The starting design was a nanobody directed at a plasmid maintenance system killer protein.

Target sequence: MQMRAFAKLNAIDAAIHLKDLHLPPSNRFEALKGERKEQYSIRINDRWRICFEWRNGNAEEVEIVDYH

Starting nanobody: QVQLQESGGGLVQAGGSLRLSCAASGSDFSFDVMGWYRQAPGKQRELVAVIDSRDTDYADSVKGRFTISRDNAKNTVYLQMDSLRPEDTAVYYCNAYRFRGRIKPYWGQGTQVTVSS

Backbone model:
């Protein structure tokens, strides 16, 4: 596990609103489409993202995904 | 209910060593990822080491001096701290996550490490 990935888990947990994850801009926060519709992601680095669902103010079903 | 408990802190002279332990109690599941943070007075807490099932990673400030490890049979994570410096003085917290279901952090209460010059 990269240090950046672990720190991002803490950031997701600390977010009060989903929109808080737009900052810092390096998160490249996005709502996903297609098969991952209703999921969101934030960037770890050029290769990896954290994907998750947002339900009742909480992140759920976290997955670290290779975007390579 | 799962609780994390740190131990092994104390007072040590610069150049010395300490080994911190963090044990999970009240749980029959293992965590996907565990790590150690530290927070010195008046500073923001700092992530120093992380471990998952296969790999470890460290903050640059502790590389070569600190070693994180885990014992899955005991549901315990360790931080071996060698060549300690006064700037390593802080409260050390363990933190863990599992990815299934609602993500939430599990935190210990912290253990004080003081390095005298």
């Amino acid at each position: 596990m990269q240090m950046r990935a672990f720190a991002k888990l803490n950031a997701i947990d600390a977010a009060i609103h989903l929109k808080d994850l737009h900052l810092p801009p390096s998160n490249r926060f996005e709502a996903l489409k297609g098969e991952r519709k209703e999921q969101y992601s934030i960037r770890i680095n050029d290769r990896w993202r954290i994907c998750f669902e947002w339900r009742n103010g909480n992140a759920e079903e976290v997955e670290i995904v290779d975007y390579h | 209910q799962v609780q994390l408990q740190e131990s092994g802190g104390g007072l040590v002279q610069a150049g010395g060593s300490l080994r911190l332990s963090c044990a999970a109690s009240g749980s029959d599941f293992s965590f996907d990822v565990m790590g150690w943070y530290r927070q010195a007075p008046g500073k923001q807490r700092e992530l120093v080491a992380v471990i998952d099932s296969r790999d470890t990673d460290y903050a640059d400030s502790v590389k070569g001096r600190f070693t994180i490890s885990r014992d899955n049979a005991k549901n315990t994570v360790y931080l071996q701290m060698d060549s300690l410096r006064p700037e390593d003085t802080a409260v050390y917290y363990c933190n863990a996550y599992r990815f299934r279901g609602r993500i939430k952090p599990y935190w210990g209460q912290g253990t004080q490490v003081t390095v005298s010059s």

Residues are numbered sequentially along each chain, without antibody numbering. The binder's Val33, Tyr37, Leu47, Val50, Asn95 and Tyr97 surrounded Phe6 on a target helix. CDR2 met the target's N-terminus, while CDR3 reached along the helix and formed backbone hydrogen bonds with target Ala59, Glu61 and Val62. Binding was never measured; all structures and effects described here are computational predictions.

## Round 1: Met34Leu/Pro105Ala

Met34 in CDR1 grazed target Phe6, and Pro105 in CDR3 lay against target Asp13. In the computational screen, the pair was predicted to strengthen binding, and it became the parent. Leu34 remained peripheral, while Ala105 hydrogen-bonded to Asp13 through its backbone. Proline lacks the necessary amide hydrogen, a plausible explanation, although neither swap was tested alone.

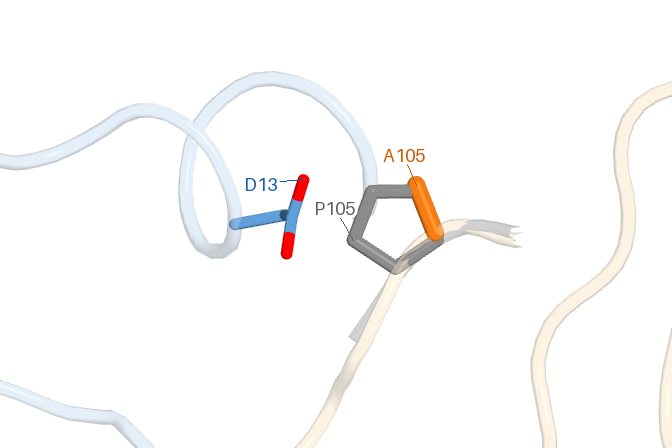
Pro105Ala beside target Asp13, with the old side chain gray, the new one orange and target residues blue. Throughout, dashed lines are the polar contacts of just the one model drawn; the text goes by what most predictions agree on, which may be fewer bonds.

## Round 2: Asp57His

Asp57 in CDR2 touched target Gln2 and Met3, hydrogen-bonding to the latter's backbone. Histidine, when evaluated, badly hurt predicted binding. The variant could not be placed reliably, so crowding by the larger ring is only a conjecture.

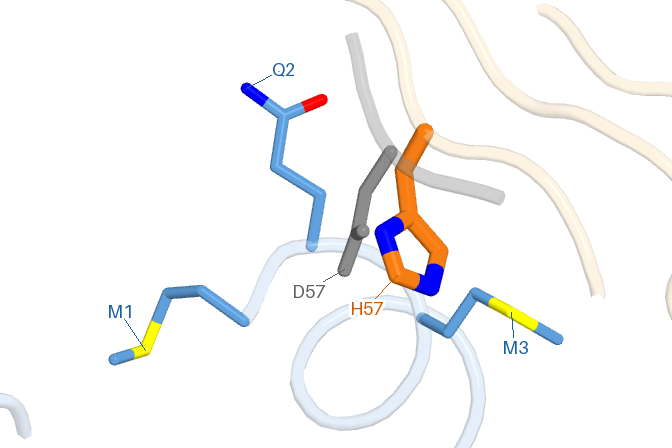
Asp57His with target Met1, Gln2 and Met3.

## Round 3: Tyr97Ile

Tyr97 in CDR3 contacted target Phe6, Leu9, Asn10 and Asp13, with a hydrogen bond to Asn10. The short version: likely better binding, and a new parent. Ile97 retained the first three contacts, and the binder's Ile103 gained target Ile12. Hydrogen bonds to target Asn10, Glu61 and Val62 were lost, suggesting that a compact hydrophobic fit mattered more.

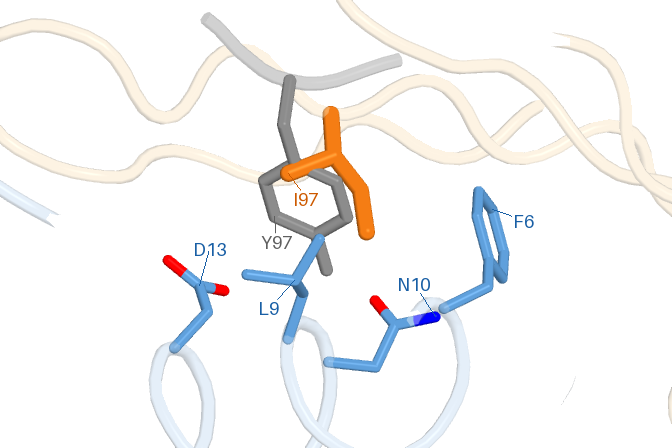
Tyr97Ile with target Phe6, Leu9, Asn10 and Asp13.

## Round 4: Ile97Ser

Ile97, resting against target Phe6, Leu9 and Asn10, was changed to serine. What followed for predicted binding was severe impairment. No dependable complex emerged, but a small polar residue probably left this hydrophobic patch poorly covered.

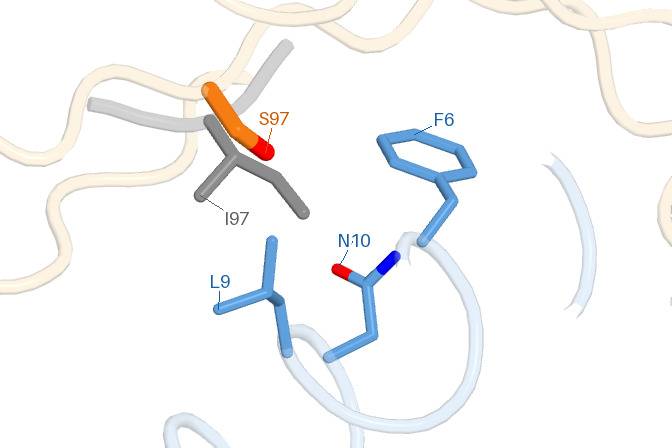
Ile97Ser with target Phe6, Leu9 and Asn10.

## Round 5: Val50Tyr

Val50 in CDR2 sat against target Met3 and Phe6. The tyrosine variant was a weaker predicted binder than the parent. Tyr50 added contacts with target Met1 and Gln2, including a hydrogen bond to the Met1 backbone, but the binder's Asp52 lost Met1 and Asp57 lost Gln2. The ring apparently displaced its neighbors.

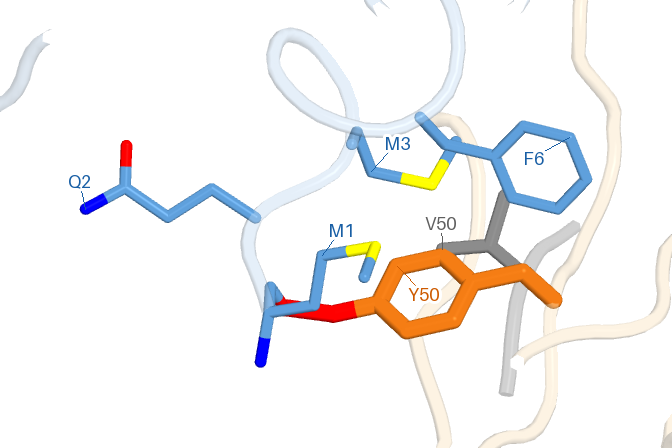
Val50Tyr with target Met1, Gln2, Met3 and Phe6.

## Round 6: Asn95Ser

Asn95 in CDR3 touched target Phe6 and hydrogen-bonded to target Asn10. In the screen, serine was predicted to weaken binding. It kept the Phe6 contact but lost the hydrogen bond, presumably being too short to reach.

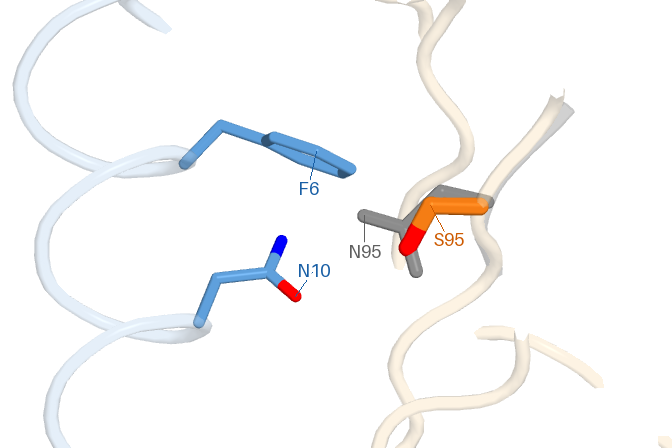
Asn95Ser with target Phe6 and Asn10.

## Round 7: Ile103Leu

Ile103 in CDR3 contacted target Leu9, Ile12, Asp13 and Ala59, pairing backbones with the last. Evaluation showed that leucine helped predicted binding, and it was carried forward. Leu103 lost Leu9 and kept the rest. The contacts do not explain the gain, though branching farther from the backbone may have eased the fit.

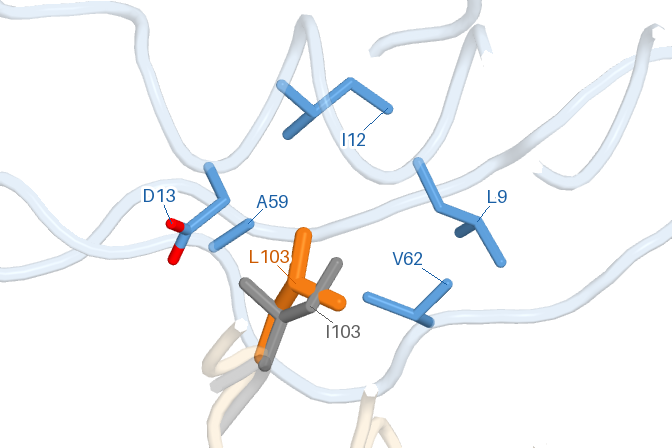
Ile103Leu with target Leu9, Ile12, Asp13, Ala59 and Val62.

## Round 8: Asp55Asn

Asp55 in CDR2 only brushed target Met1. In brief, asparagine meant likely no change in binding, and the parent stood. Asn55 was equally marginal, so the charge seemed unimportant.

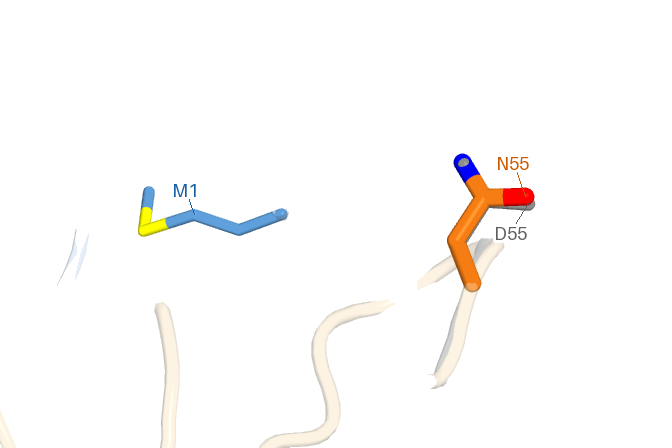
Asp55Asn near target Met1.

## Round 9: Phe99Met/Leu103Phe

Both swaps altered CDR3, where Phe99 touched target Met1, Leu9 and Val62, and Leu103 touched target Ile12, Asp13 and Ala59. The computed consequence was impaired binding. Phe103 added Leu9 and Val62, but Met99 lost Met1 and the binder's Arg102 left target Asn58. The new ring may have shifted the loop, but either swap could be responsible.

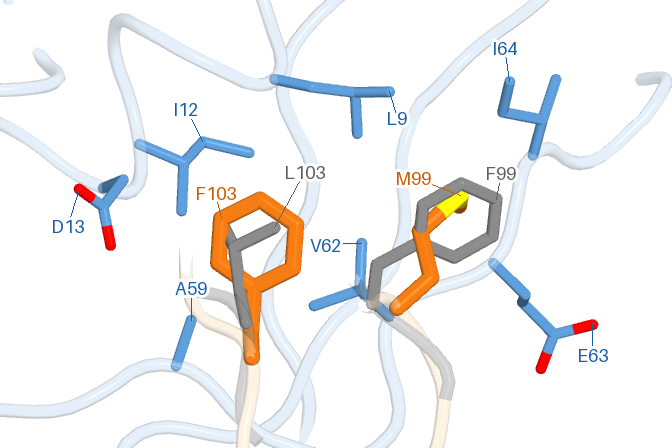
Leu103Phe and Phe99Met with target residues including Leu9, Ile12, Asp13, Ala59 and Val62.

## Round 10: Ala59Asp

The binder's own Ala59, in CDR2, made glancing contact with target Met3. The aspartate variant was about level with the parent in predicted binding and was not kept. Asp59 met Met3 more fully, but a carboxylate probably offered that nonpolar side chain little.

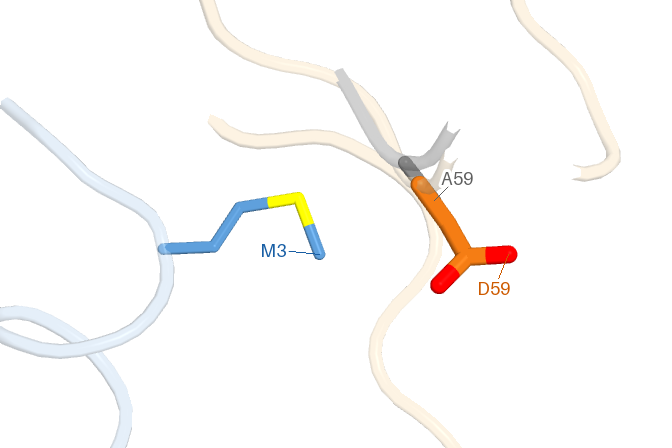
The binder's Ala59Asp beside target Met3.

## Round 11: Asp57Ser/Phe99Asn

Asp57 touched target Met3 and hydrogen-bonded to its backbone, while Phe99 contacted target Met1, Leu9 and Val62. The screen predicted stronger binding for the pair, which became the parent. Ser57 stayed against Met3 but bonded to the Met1 backbone, and Asn99 traded nonpolar contacts for a hydrogen bond to the Val62 backbone. The binder's Leu103 gained Val62 and lost target Asp13. Small polar groups may suit these exposed stretches of backbone, though the two contributions were not separated.

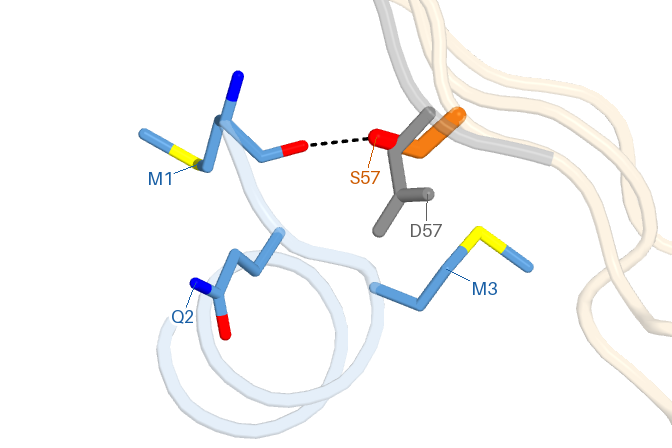
Asp57Ser with target Met1, Gln2 and Met3.

## Round 12: Arg102Lys

Arg102 in CDR3 leaned on target Asn58. Lysine was evaluated and neither clearly helped nor hurt predicted binding, so arginine stayed. Lys102 touched target Glu60 instead, suggesting that either long, positive side chain could serve.

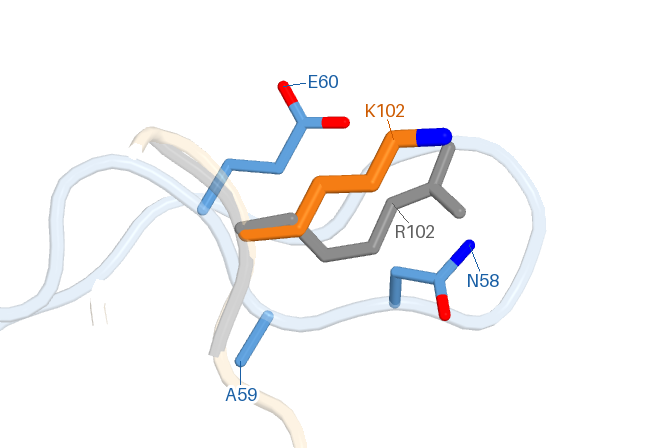
Arg102Lys with target Asn58, Ala59 and Glu60.

## Round 13: Leu34Ile

Leu34 lay at the fringe of target Phe6. The short version for isoleucine: likely no change, and the same parent. Ile34 was just as remote, which probably made its shape immaterial.

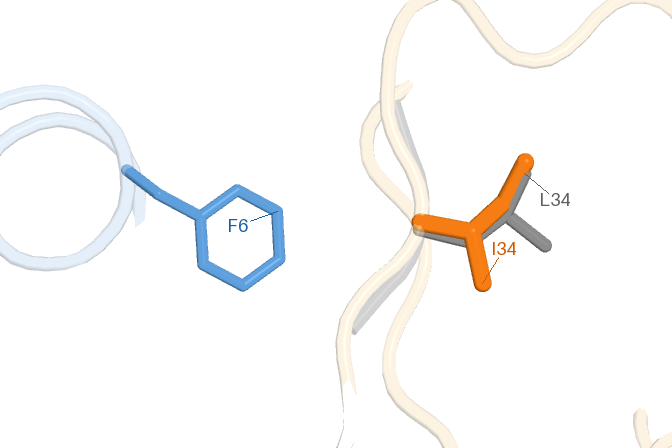
Leu34Ile near target Phe6.

## Round 14: Val33Ile/Ile97Leu

Two residues flanking target Phe6 were changed: Val33 in CDR1, which also touched target Met1, and Ile97, which also touched target Leu9. What followed in the prediction was poorer binding. Leu97 kept both contacts, but Ile33 lost Met1. The binder's Asp52 and Ser57 lost their hydrogen bonds to Met1, Asp52 and Asp55 bonded to target Gln2, and Leu103 left target Ala59. The target's N-terminus seemed to have settled less favorably.

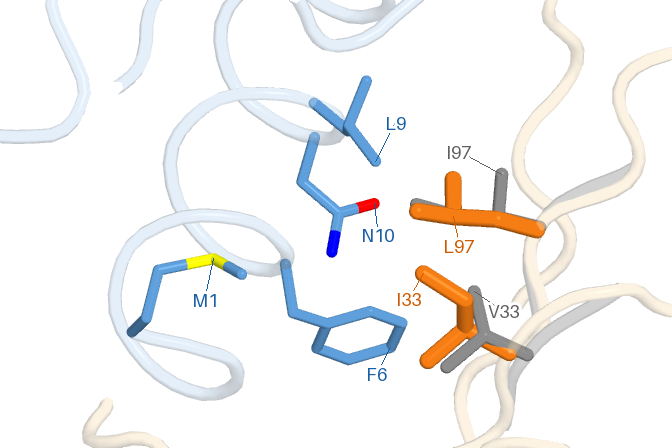
Ile97Leu and Val33Ile with target Met1, Phe6, Leu9 and Asn10.

## Round 15: Gly101Gln/Leu103Phe

In CDR3, Gly101 paired backbones with target Glu61 and Leu103 with target Ala59, while also contacting target Leu9, Ile12 and Val62. This variant was a far weaker predicted binder than the parent. Both backbone bonds disappeared, Gln101 found no lasting partner, and the binder's Arg102 left target Asn58. Phe103 had kept its backbone bond in round 9, so losing glycine's flexibility may have contributed, although that swap was not isolated.

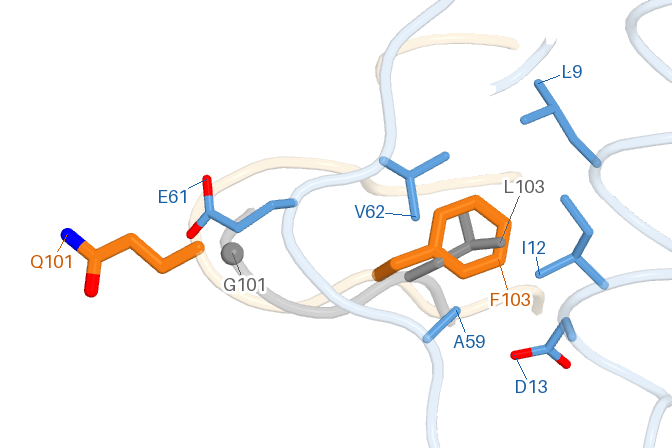
Leu103Phe and Gly101Gln with target Leu9, Ile12, Asp13, Ala59, Glu61 and Val62.

## Round 16: Ile97Leu

Ile97, against target Phe6 and Leu9, was now swapped alone. The screen predicted essentially unchanged binding, and the parent was retained. Leu97 preserved both contacts, though the binder's Leu103 again left target Ala59. This pointed to Val33Ile, alone or in combination, as the liability in round 14.

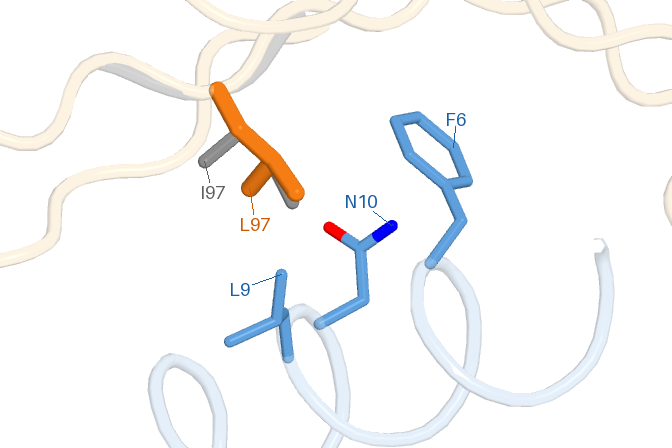
Ile97Leu with target Phe6, Leu9 and Asn10.

## Round 17: Gly35Asn

Gly35 in CDR1 scarcely reached target Phe6. On evaluation, asparagine greatly hurt predicted binding. No trustworthy arrangement was found; glycine may have left room that the Phe6 ring needed.

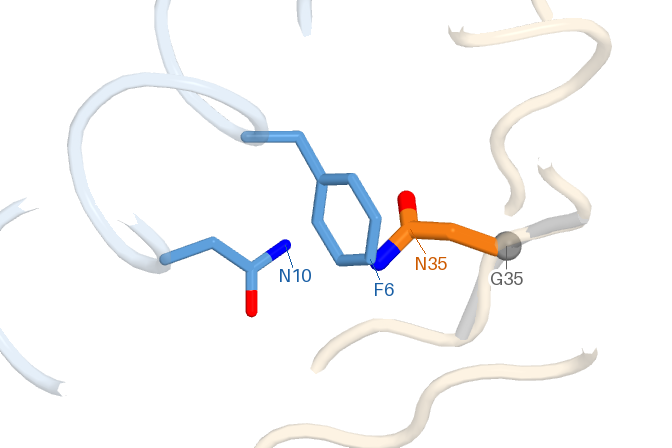
Gly35Asn laid onto the parent's pose, with target Phe6 and Asn10.

## Round 18: Lys104Arg

Lys104 in CDR3 skimmed target Asp13. In short, arginine meant likely no change, and lysine stayed. Arg104 engaged Asp13 no further, so exchanging positive side chains apparently added nothing.

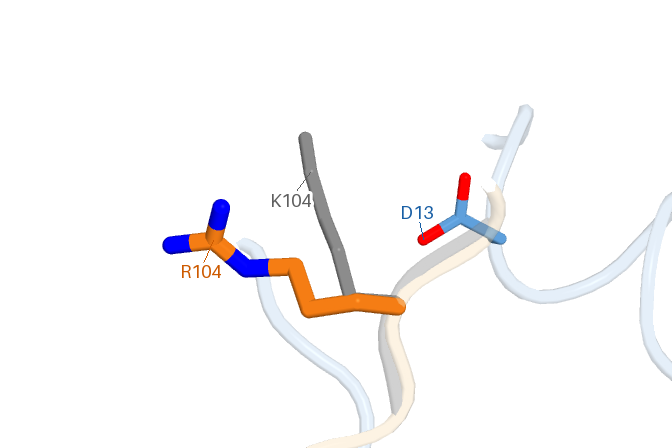
Lys104Arg near target Asp13.

## The final design and the target's preferences

The best design came from round 11 and carried Met34Leu/Asp57Ser/Tyr97Ile/Phe99Asn/Ile103Leu/Pro105Ala. It had a confidently modelled interface and far better predicted binding than the start.

Final nanobody: QVQLQESGGGLVQAGGSLRLSCAASGSDFSFDVLGWYRQAPGKQRELVAVIDSRDTSYADSVKGRFTISRDNAKNTVYLQMDSLRPEDTAVYYCNAIRNRGRLKAYWGQGTQVTVSS

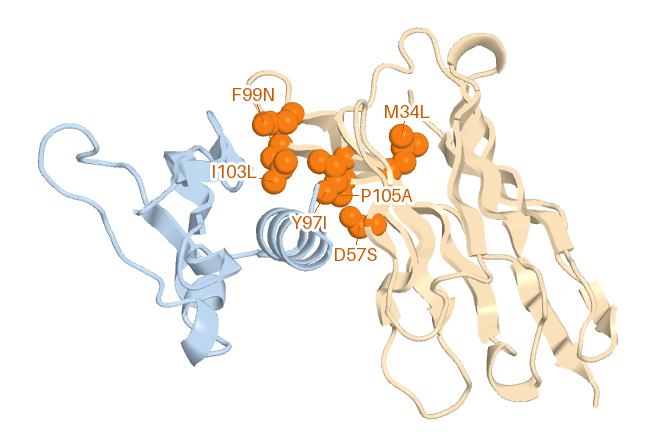
The final complex, with the target pale blue, the binder pale orange and side chains differing from the start as orange spheres.

The predictions favored a close-fitting, largely hydrophobic cradle for target Phe6 and Leu9: valine at binder positions 33 and 50, glycine at 35, and isoleucine or leucine at 97, alongside the unvaried framework residues Tyr37 and Leu47. Leucine at 103 covered target Leu9, Ile12 and Val62.

Around this core they favored hydrogen bonds, from the binder's Asn95 to target Asn10, from Asp52 and Ser57 to the target Met1 backbone, and from Asn99 to the target Val62 backbone. The binder's own backbone at Gly101, Leu103 and Ala105 engaged target Glu61, Ala59 and Asp13, respectively. Binder positions 34, 55, 59, 102 and 104 tolerated the swaps tried.

The predictions argued against added bulk at binder positions 35, 50 and 57, and against serine at 95 or 97. On the weaker evidence of paired swaps, they also disfavored isoleucine at 33, glutamine at 101 and phenylalanine at 103.